The nanobody covered a patch of a DUF4348 domain-containing protein from Prevotellaceae, where hydrophobic strands lay among loops bearing acidic and aromatic side chains.

Target sequence: MTGKTTFYDFFKKFASDSCFQRKHILFPLKIIYEGYDYEETDSILHISKSDWIYTNFNDSIIDGQKIMLKVDTMTHTVILKGYDSGIYMKYLFKTDKRSWILFQIDDYSN

Starting nanobody: QVQLVESGGGLVQAGGSLRLSCAASGITLSRYYNGWYRQAPGKERELVAGISGGDGNTYYADSVKGRFTISRDNAKNTVYLQMNSLKPEDTAVYYCAAYRSLIRLPIYWGQGTQVTVSS

Predicted complex (target, then binder):
Amino acid sequence: MTGKTTFYDFFKKFASDSCFQRKHILFPLKIIYEGYDYEETDSILHISKSDWIYTNFNDSIIDGQKIMLKVDTMTHTVILKGYDSGIYMKYLFKTDKRSWILFQIDDYSN
Amino acid sequence: QVQLVESGGGLVQAGGSLRLSCAASGITLSRYYNGWYRQAPGKERELVAGISGGDGNTYYADSVKGRFTISRDNAKNTVYLQMNSLKPEDTAVYYCAAYRSLIRLPIYWGQGTQVTVSS
Repeated sequence: MTGKTTFYDFFKKFASDSCFQRKHILFPLKIIYEGYDYEETDSILHISKSDWIYTNFNDSIIDGQKIMLKVDTMTHTVILKGYDSGIYMKYLFKTDKRSWILFQIDDYSN
Repeated sequence: QVQLVESGGGLVQAGGSLRLSCAASGITLSRYYNGWYRQAPGKERELVAGISGGDGNTYYADSVKGRFTISRDNAKNTVYLQMNSLKPEDTAVYYCAAYRSLIRLPIYWGQGTQVTVSS
């Protein structure tokens, strides 16, 4: 019996358990913006644990937007795409001890 | 150099109204999605109302639909939350936020303003 959780089983809990979600994020969390250039905003930002907002990845509507979710178990990446909006975000995970941790978000939204 | 400053909080009796304001400097609010979040003691911070940058589309949490209205005055670079028919469960610290993407990644936060609704 291994003590290591598969990414898929890890993400099922990460997706919908707020305490577990916050505990499995590397803070300060790096966010890379690949989209629109706006001179007032850096392309790389970091957010603190206190600024993290719980996200239920099982919801098909988040903040009023229809969302499609794809879990890529080969690259350990969770992709959120807007159904008819410009949302396009990648949540990047890596192994951490015998589990997983969210370490970066790449935001391609337009 | 970016500041979001909330005002308009306070103590109000149930059934009453308050209008929150969030004045921005250092950014142009209409180029961002703007939102009001709230956090009650012991609870997660939640999105209450949002307004899109370009087209002004609005979003409301189910718990406030029909009672709260978000709006933006681009000339004053200010976003508002009109809160009517207030209930004790609306008691929270209310935060103004600006974010580039629609999903839970606020870039800028205000300091918060307390709203207390007495029965």

Numbering runs sequentially along each chain, without an antibody numbering scheme. All structures and binding outcomes were computed, and none was measured. Each variant was built on the best design so far and compared with it, and only improvements were carried forward.

## Variant 1: S101D/P106M

In the binder's CDR3, Ser101 hydrogen-bonded to the target's Asp107, and Pro106 rested against its Ile53. S101D/P106M was predicted to bind more weakly. No reliable pose emerged. Aspartate may have repelled Asp107, though the edits were not separated.

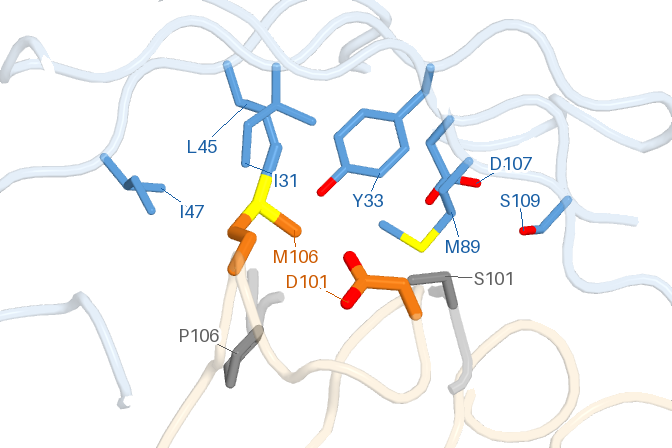
S101D/P106M near target Ile31, Met89 and Asp107, with old side chains gray, new ones orange and target residues blue. Only one of the repeated predictions is pictured each time, with dashes for its possible hydrogen bonds; the text counts only contacts that most of the models share.

## Variant 2: P106V

P106V alone replaced the proline beside the target's Ile53. The model suggested looser binding. The pose was uncertain, leaving no contacts to explain why.

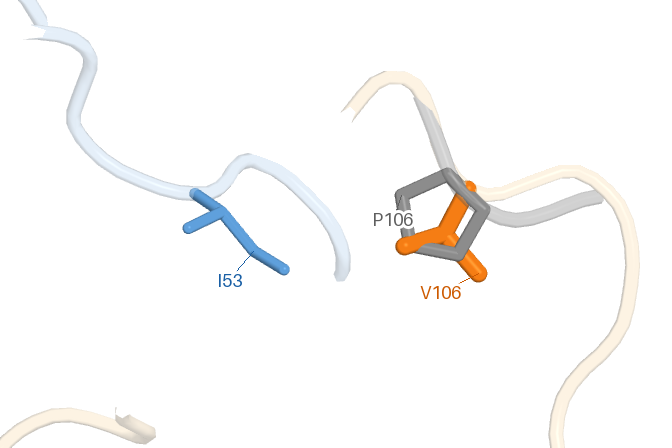
P106V beside target Ile53.

## Variant 3: I103V/P106L

CDR3's Ile103 nestled among the target's Ile62, Ile67, Leu80, Ile87 and Met89, while Pro106 met Ile53. I103V/P106L lowered predicted affinity. The binder could not be placed reliably. Valine may have underfilled the hydrophobic pocket, but either edit could have been responsible.

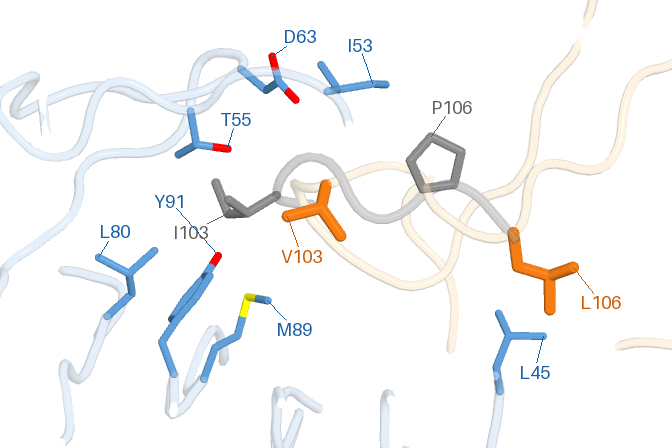
I103V/P106L near target Ile53, Leu80 and Met89.

## Variant 4: R31W

CDR1's Arg31 lay against the target's Tyr38. With R31W, the binder was expected to bind worse. No dependable pose resulted; losing a positive charge beside an acidic loop may have mattered.

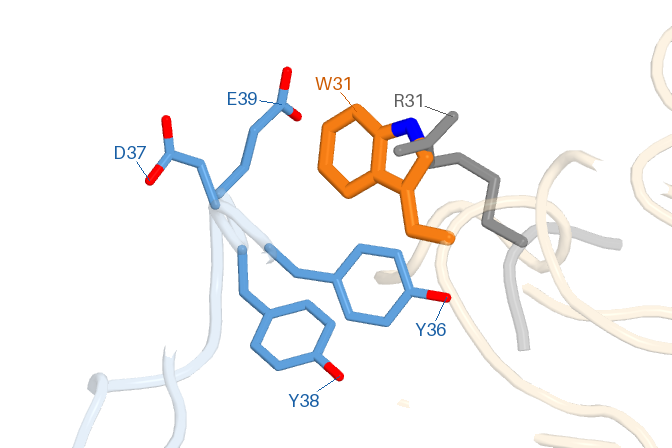
R31W near target Asp37, Tyr38 and Glu39.

## Variant 5: Y32F

Y32F removed the hydroxyl from CDR1's Tyr32, which also leaned on the target's Tyr38. The binder was predicted to hold about as tightly as before. Phenylalanine only grazed the target's Glu40, suggesting that the hydroxyl contributed little. The edit was not kept.

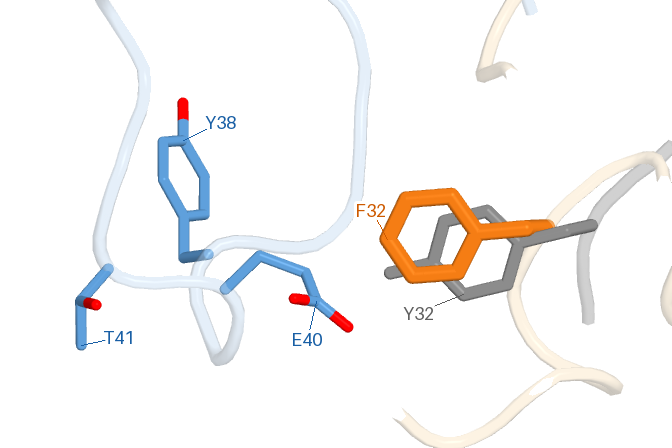
Y32F near target Tyr38, Glu40 and Thr41.

## Variant 6: L102S/I103L

CDR3's Leu102 touched the target's Gln65, and Ile103 occupied the hydrophobic pocket. L102S/I103L was predicted to bind more strongly and became the best design so far.

Ser102 contacted the target's Met89 and hydrogen-bonded to Asp107, while Leu103 kept the pocket contacts except Leu80. Binder Ser101 gained a hydrogen bond to the target's Asn110 backbone, and binder Arg31 reached Glu39. A small hydroxyl-bearing residue plausibly suited the pocket's polar rim, although neither edit was isolated.

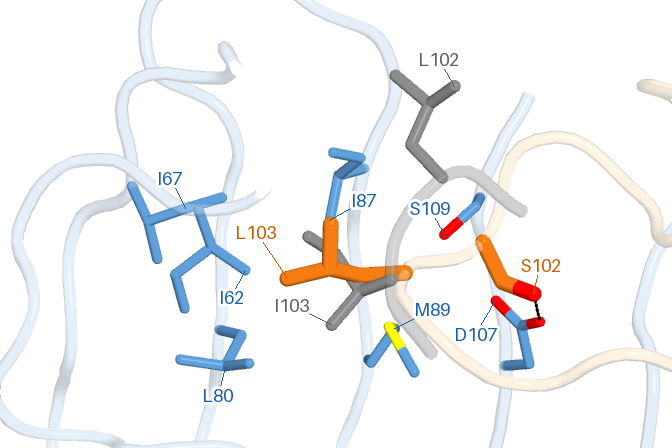
L102S/I103L near target Ile62, Ile87, Met89 and Asp107.

## Variant 7: I107E

I107E put a charge in place of CDR3's Ile107, which contacted the target's Tyr33 and Leu45. The modeled complex indicated looser binding. Glutamate retained only Leu45, while binder Ser101 lost its Asn110 bond and Ser102 left Met89. In this setting, the edit apparently disturbed the loop's seating.

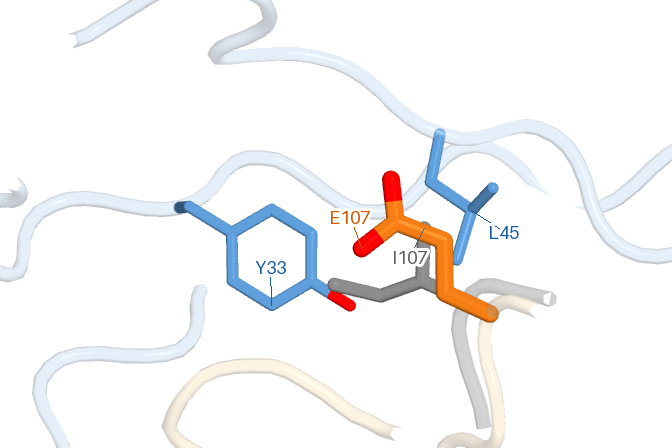
I107E beside target Tyr33 and Leu45.

## Variant 8: R31G

Binder Arg31 now formed salt bridges with the target's Asp37 and Glu39. R31G decreased computed affinity. Glycine merely brushed the target's Tyr38, and binder Ser101 lost its Asn110 bond. Removing the charge pairing was a likely cause.

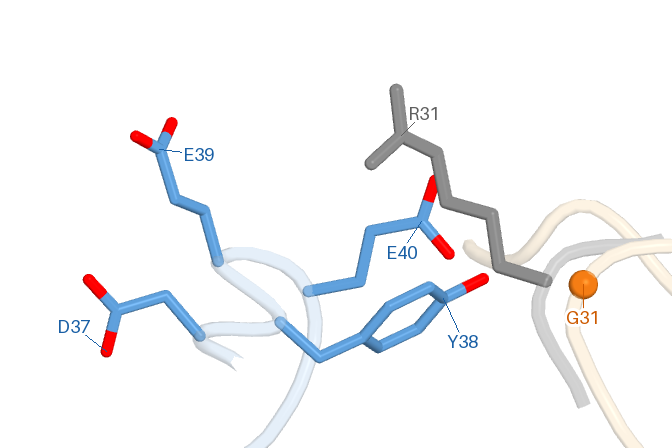
R31G near target Asp37, Tyr38 and Glu39.

## Variant 9: T28H/S102V

CDR1's Thr28 skimmed the target's Glu39, while Ser102 engaged Met89 and Asp107. With T28H/S102V, predicted binding was far worse.

His28 grazed the target's Glu40, and Val102, unable to hydrogen-bond through its side chain, shifted to Gln65 and Ile87. Binder Leu103 gained Leu80, but the Arg31 bridge to Glu39, the Ser101 bond to Asn110 and the Arg104 contact with Ile62 disappeared. Losing serine's anchor may have displaced the loop, though histidine could have contributed.

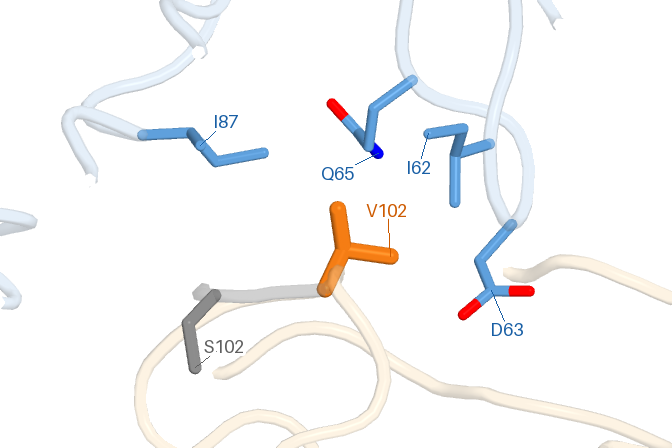
S102V near target Ile62, Gln65 and Ile87, with the old binder laid onto the new pose.

## Variant 10: Y59A/L103F

CDR2's Tyr59 covered the target's Asp63 and Gly64, and Leu103 sat in the pocket. Y59A/L103F was expected to make the binder stick less tightly.

Ala59 made no lasting contact. Phe103 added the target's Leu80, and binder Arg104 and Trp109 gained hydrogen bonds to Thr55 and Asp51. However, both CDR3 serines lost their hydrogen bonds. Fuller pocket packing apparently did not offset the losses.

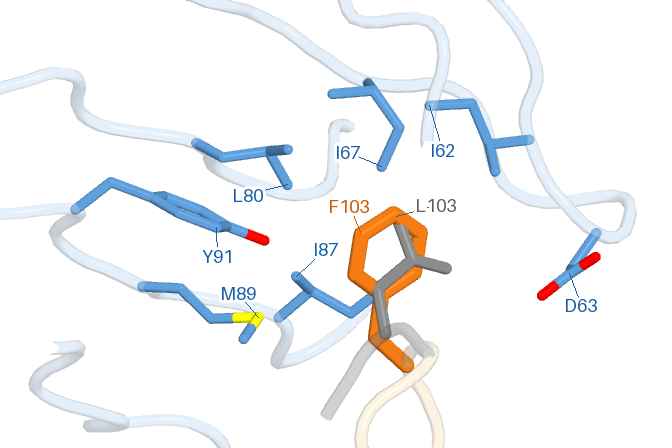
L103F near target Ile67, Leu80 and Met89.

## Variant 11: Y59L/S102T

Y59L/S102T altered the tyrosine over the target's Asp63 and Gly64 and the serine engaging Met89 and Asp107. The variant was predicted to bind far more weakly.

Leu59 kept only Asp63, and Thr102 scarcely reached Asp63 and Ile87. Binder Arg45 gained a salt bridge to Asp51, but Ser101 lost Asn110 and Leu105 lost Ile31. Threonine's extra methyl may have fitted poorly, though the tyrosine's removal confounded this reading.

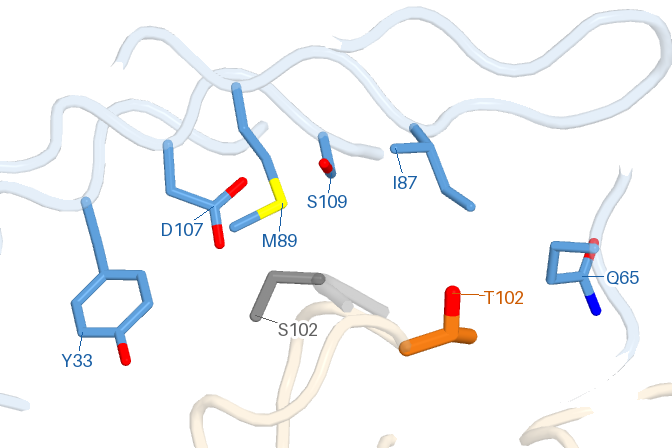
S102T near target Ile87, Met89 and Asp107.

## Variant 12: S101M/L103S

Binder Ser101 bonded to the target's Asn110 backbone, while Leu103 occupied the pocket. The model suggested that S101M/L103S greatly loosened binding. No convincing pose formed. A small polar residue probably suited the oily pocket poorly, but methionine's share was unknown.

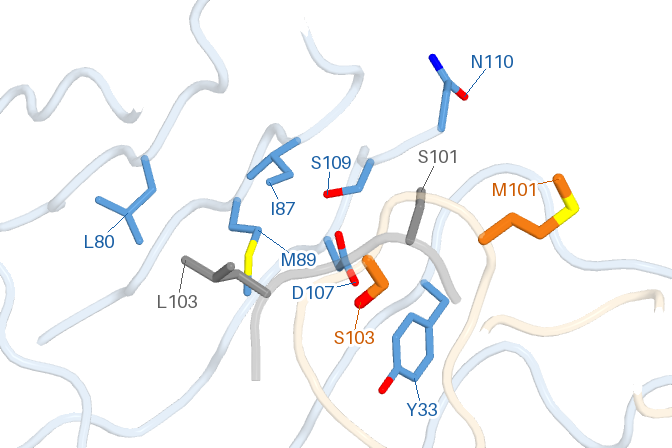
S101M/L103S near target Ile87, Met89 and Asn110, with the variant laid onto the earlier design's pose.

## Variant 13: R104K/L105D

CDR3's Arg104 lay along the target's Ile53 and Ile62, hydrogen-bonded to the Tyr54 backbone and salt-bridged to Asp63. Binder Leu105 contacted the target's Ile31, Met89 and Ile105. R104K/L105D sharply decreased predicted affinity. The pose was unresolved. Burying aspartate was probably costly, and lysine may not have reproduced arginine's bonds.

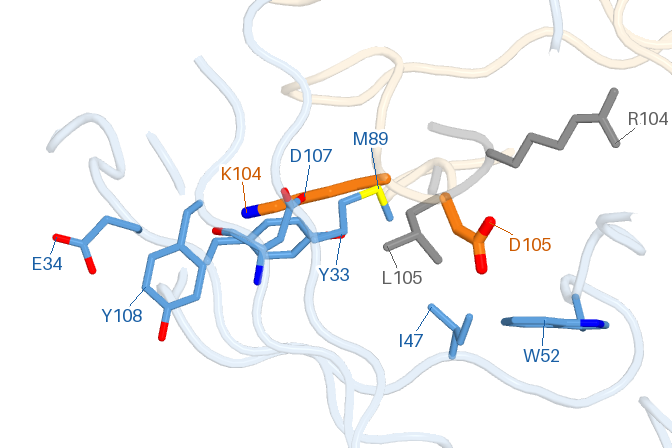
R104K/L105D near target Tyr33, Met89 and Asp107, with the variant laid onto the earlier design's pose.

## Variant 14: R104L

R104L alone replaced the arginine linking the target's Tyr54 and Asp63. The binder was expected to bind worse.

Leu104 contacted the target's Ile62, Ile87 and Met89 instead. Binder Ser102 lost its contacts, Ser101 switched from Asn110 to Asp107, and Arg31 and Leu105 gained Tyr38 and Ile47, respectively. Hydrophobic packing seemingly could not replace arginine's polar anchoring.

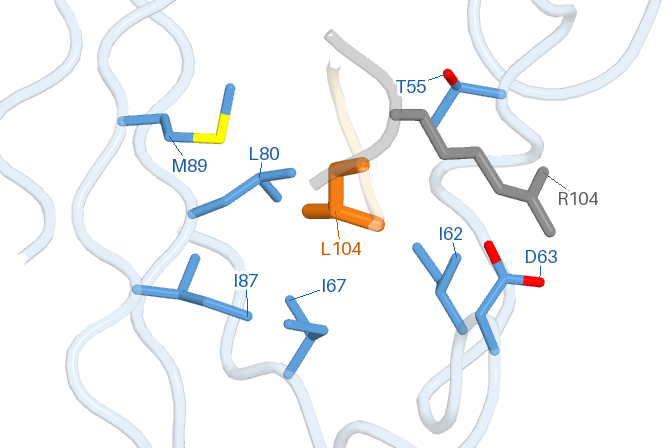
R104L near target Ile62, Asp63, Ile87 and Met89.

## Variant 15: R31V/L105F

Binder Arg31 paired with the target's Asp37 and Glu39, and Leu105 met its Ile31, Met89 and Ile105. R31V/L105F was predicted to make the binder hold far less tightly.

Val31 only brushed Glu39. Phe105 added the target's Ile47 and Trp52 and a backbone hydrogen bond to Tyr33, while binder Trp109 left Asp51. The lost salt bridges probably mattered, as with R31G, and phenylalanine's bulk may have added strain.

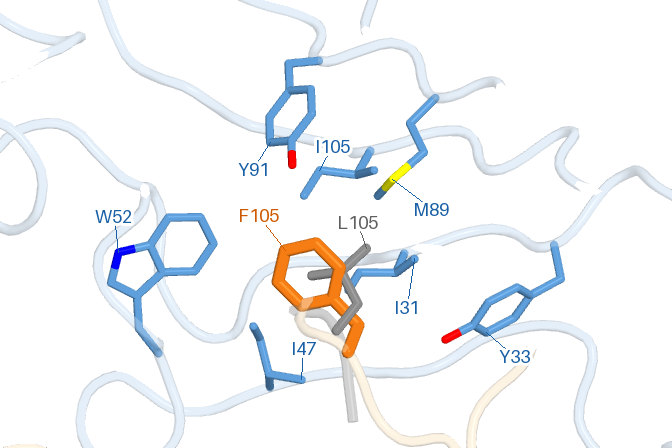
L105F near target Ile31, Ile47, Trp52 and Met89.

## Variant 16: S101R

S101R lengthened the binder side chain at the position bonded to the target's Asn110 backbone. Predicted binding was stronger, and this became the best design so far. Arg101 preserved that bond and added packing against the target's Gly86 and Asn110. Its reach and hydrogen-bond donors likely suited this edge of the site.

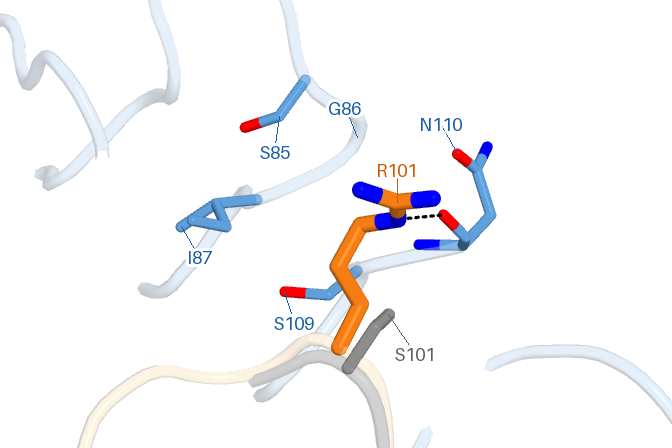
S101R near target Gly86, Ile87 and Asn110.

## Variant 17: Y59G/S102E

Binder Tyr59 still covered the target's Asp63 and Gly64, and Ser102 still engaged Met89 and Asp107. Modeling indicated that Y59G/S102E greatly loosened binding. No trustworthy pose was found. Glutamate may have repelled Asp107, while glycine removed the aromatic cover.

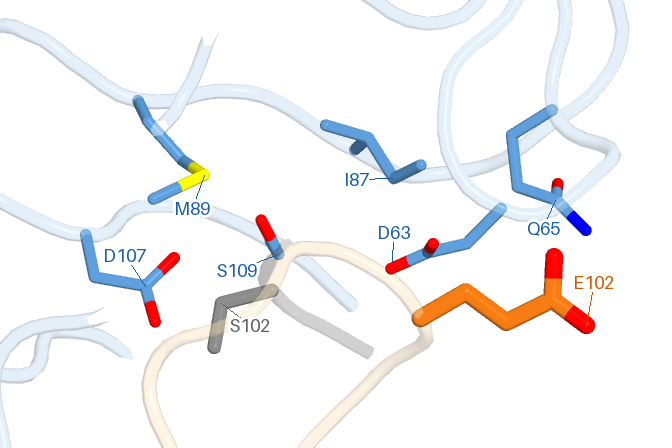
S102E near target Met89 and Asp107, with the variant laid onto the earlier design's pose.

## Variant 18: P106V/I107E

Binder Pro106 now only skimmed the target's Ile53, and Ile107 rested on Leu45. P106V/I107E increased computed affinity and became the best design so far.

Val106 lightly touched the target's Leu45 and Ile53, and Glu107 grazed Tyr33 and Leu45. These contacts did not explain the gain. Each edit had fared worse alone in an earlier design, so the benefit may have depended on their pairing or on the intervening edits.

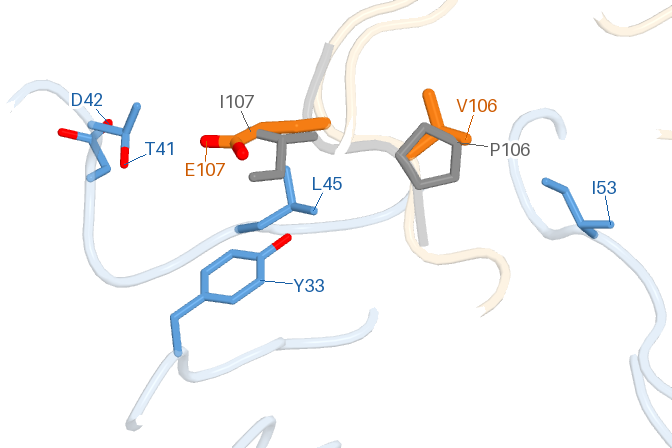
P106V/I107E near target Tyr33, Leu45 and Ile53.

## Variant 19: Y32N/L105W

Binder Tyr32 grazed the target's Thr41, and Leu105 lay against its Ile31, Met89 and Ile105. With Y32N/L105W, predicted binding was far worse. The model gave no settled pose. Tryptophan may have overfilled the leucine's site, though asparagine was not tested separately.

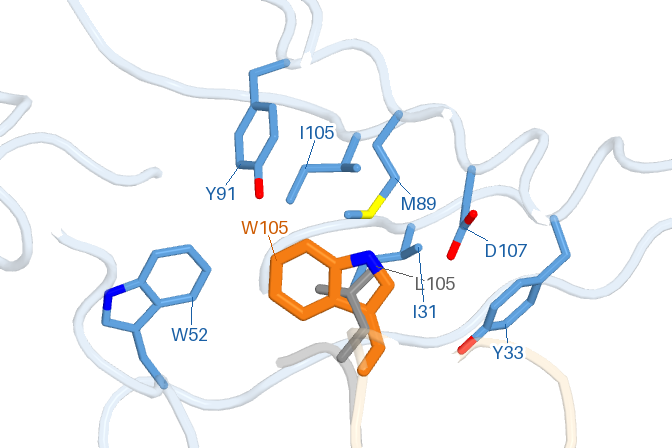
L105W near target Ile31, Met89 and Ile105.

## What the predictions favored

The best design overall carried S101R/L102S/I103L/P106V/I107E. It had a confidently modeled interface and was predicted to bind far better than the starting nanobody.

Final sequence: QVQLVESGGGLVQAGGSLRLSCAASGITLSRYYNGWYRQAPGKERELVAGISGGDGNTYYADSVKGRFTISRDNAKNTVYLQMNSLKPEDTAVYYCAAYRRSLRLVEYWGQGTQVTVSS

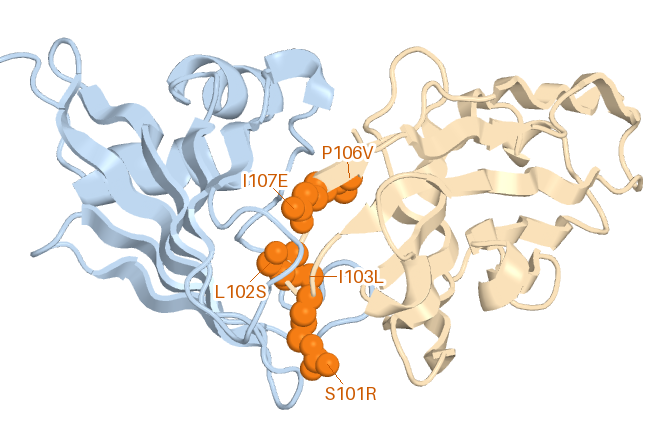
The final complex, with the target pale blue, the binder pale orange and side chains differing from the start as orange spheres.

The predictions favored a CDR3 with a hydrophobic center and polar anchors. Medium-sized aliphatic residues suited binder positions 103, against the target's Ile62 and Ile87, and 105, against its Ile31, Met89 and Ile105. Around them, the best design placed arginine at 101 for the target's Asn110, a small serine at 102 for Asp107, and arginine at 104 for Tyr54 and Asp63. Outside CDR3, the predictions favored keeping Arg31 by the acidic loop, where it finally paired with Glu40, and Tyr59 over Asp63 and Gly64. Binder positions 106 and 107 depended on context.

Single edits argued against removing the arginines at binder positions 31 and 104. Paired edits argued, less conclusively, against acidic residues at 101 or 102, branched residues at 102, replacing Tyr59, and polar or aromatic residues at 103 or 105.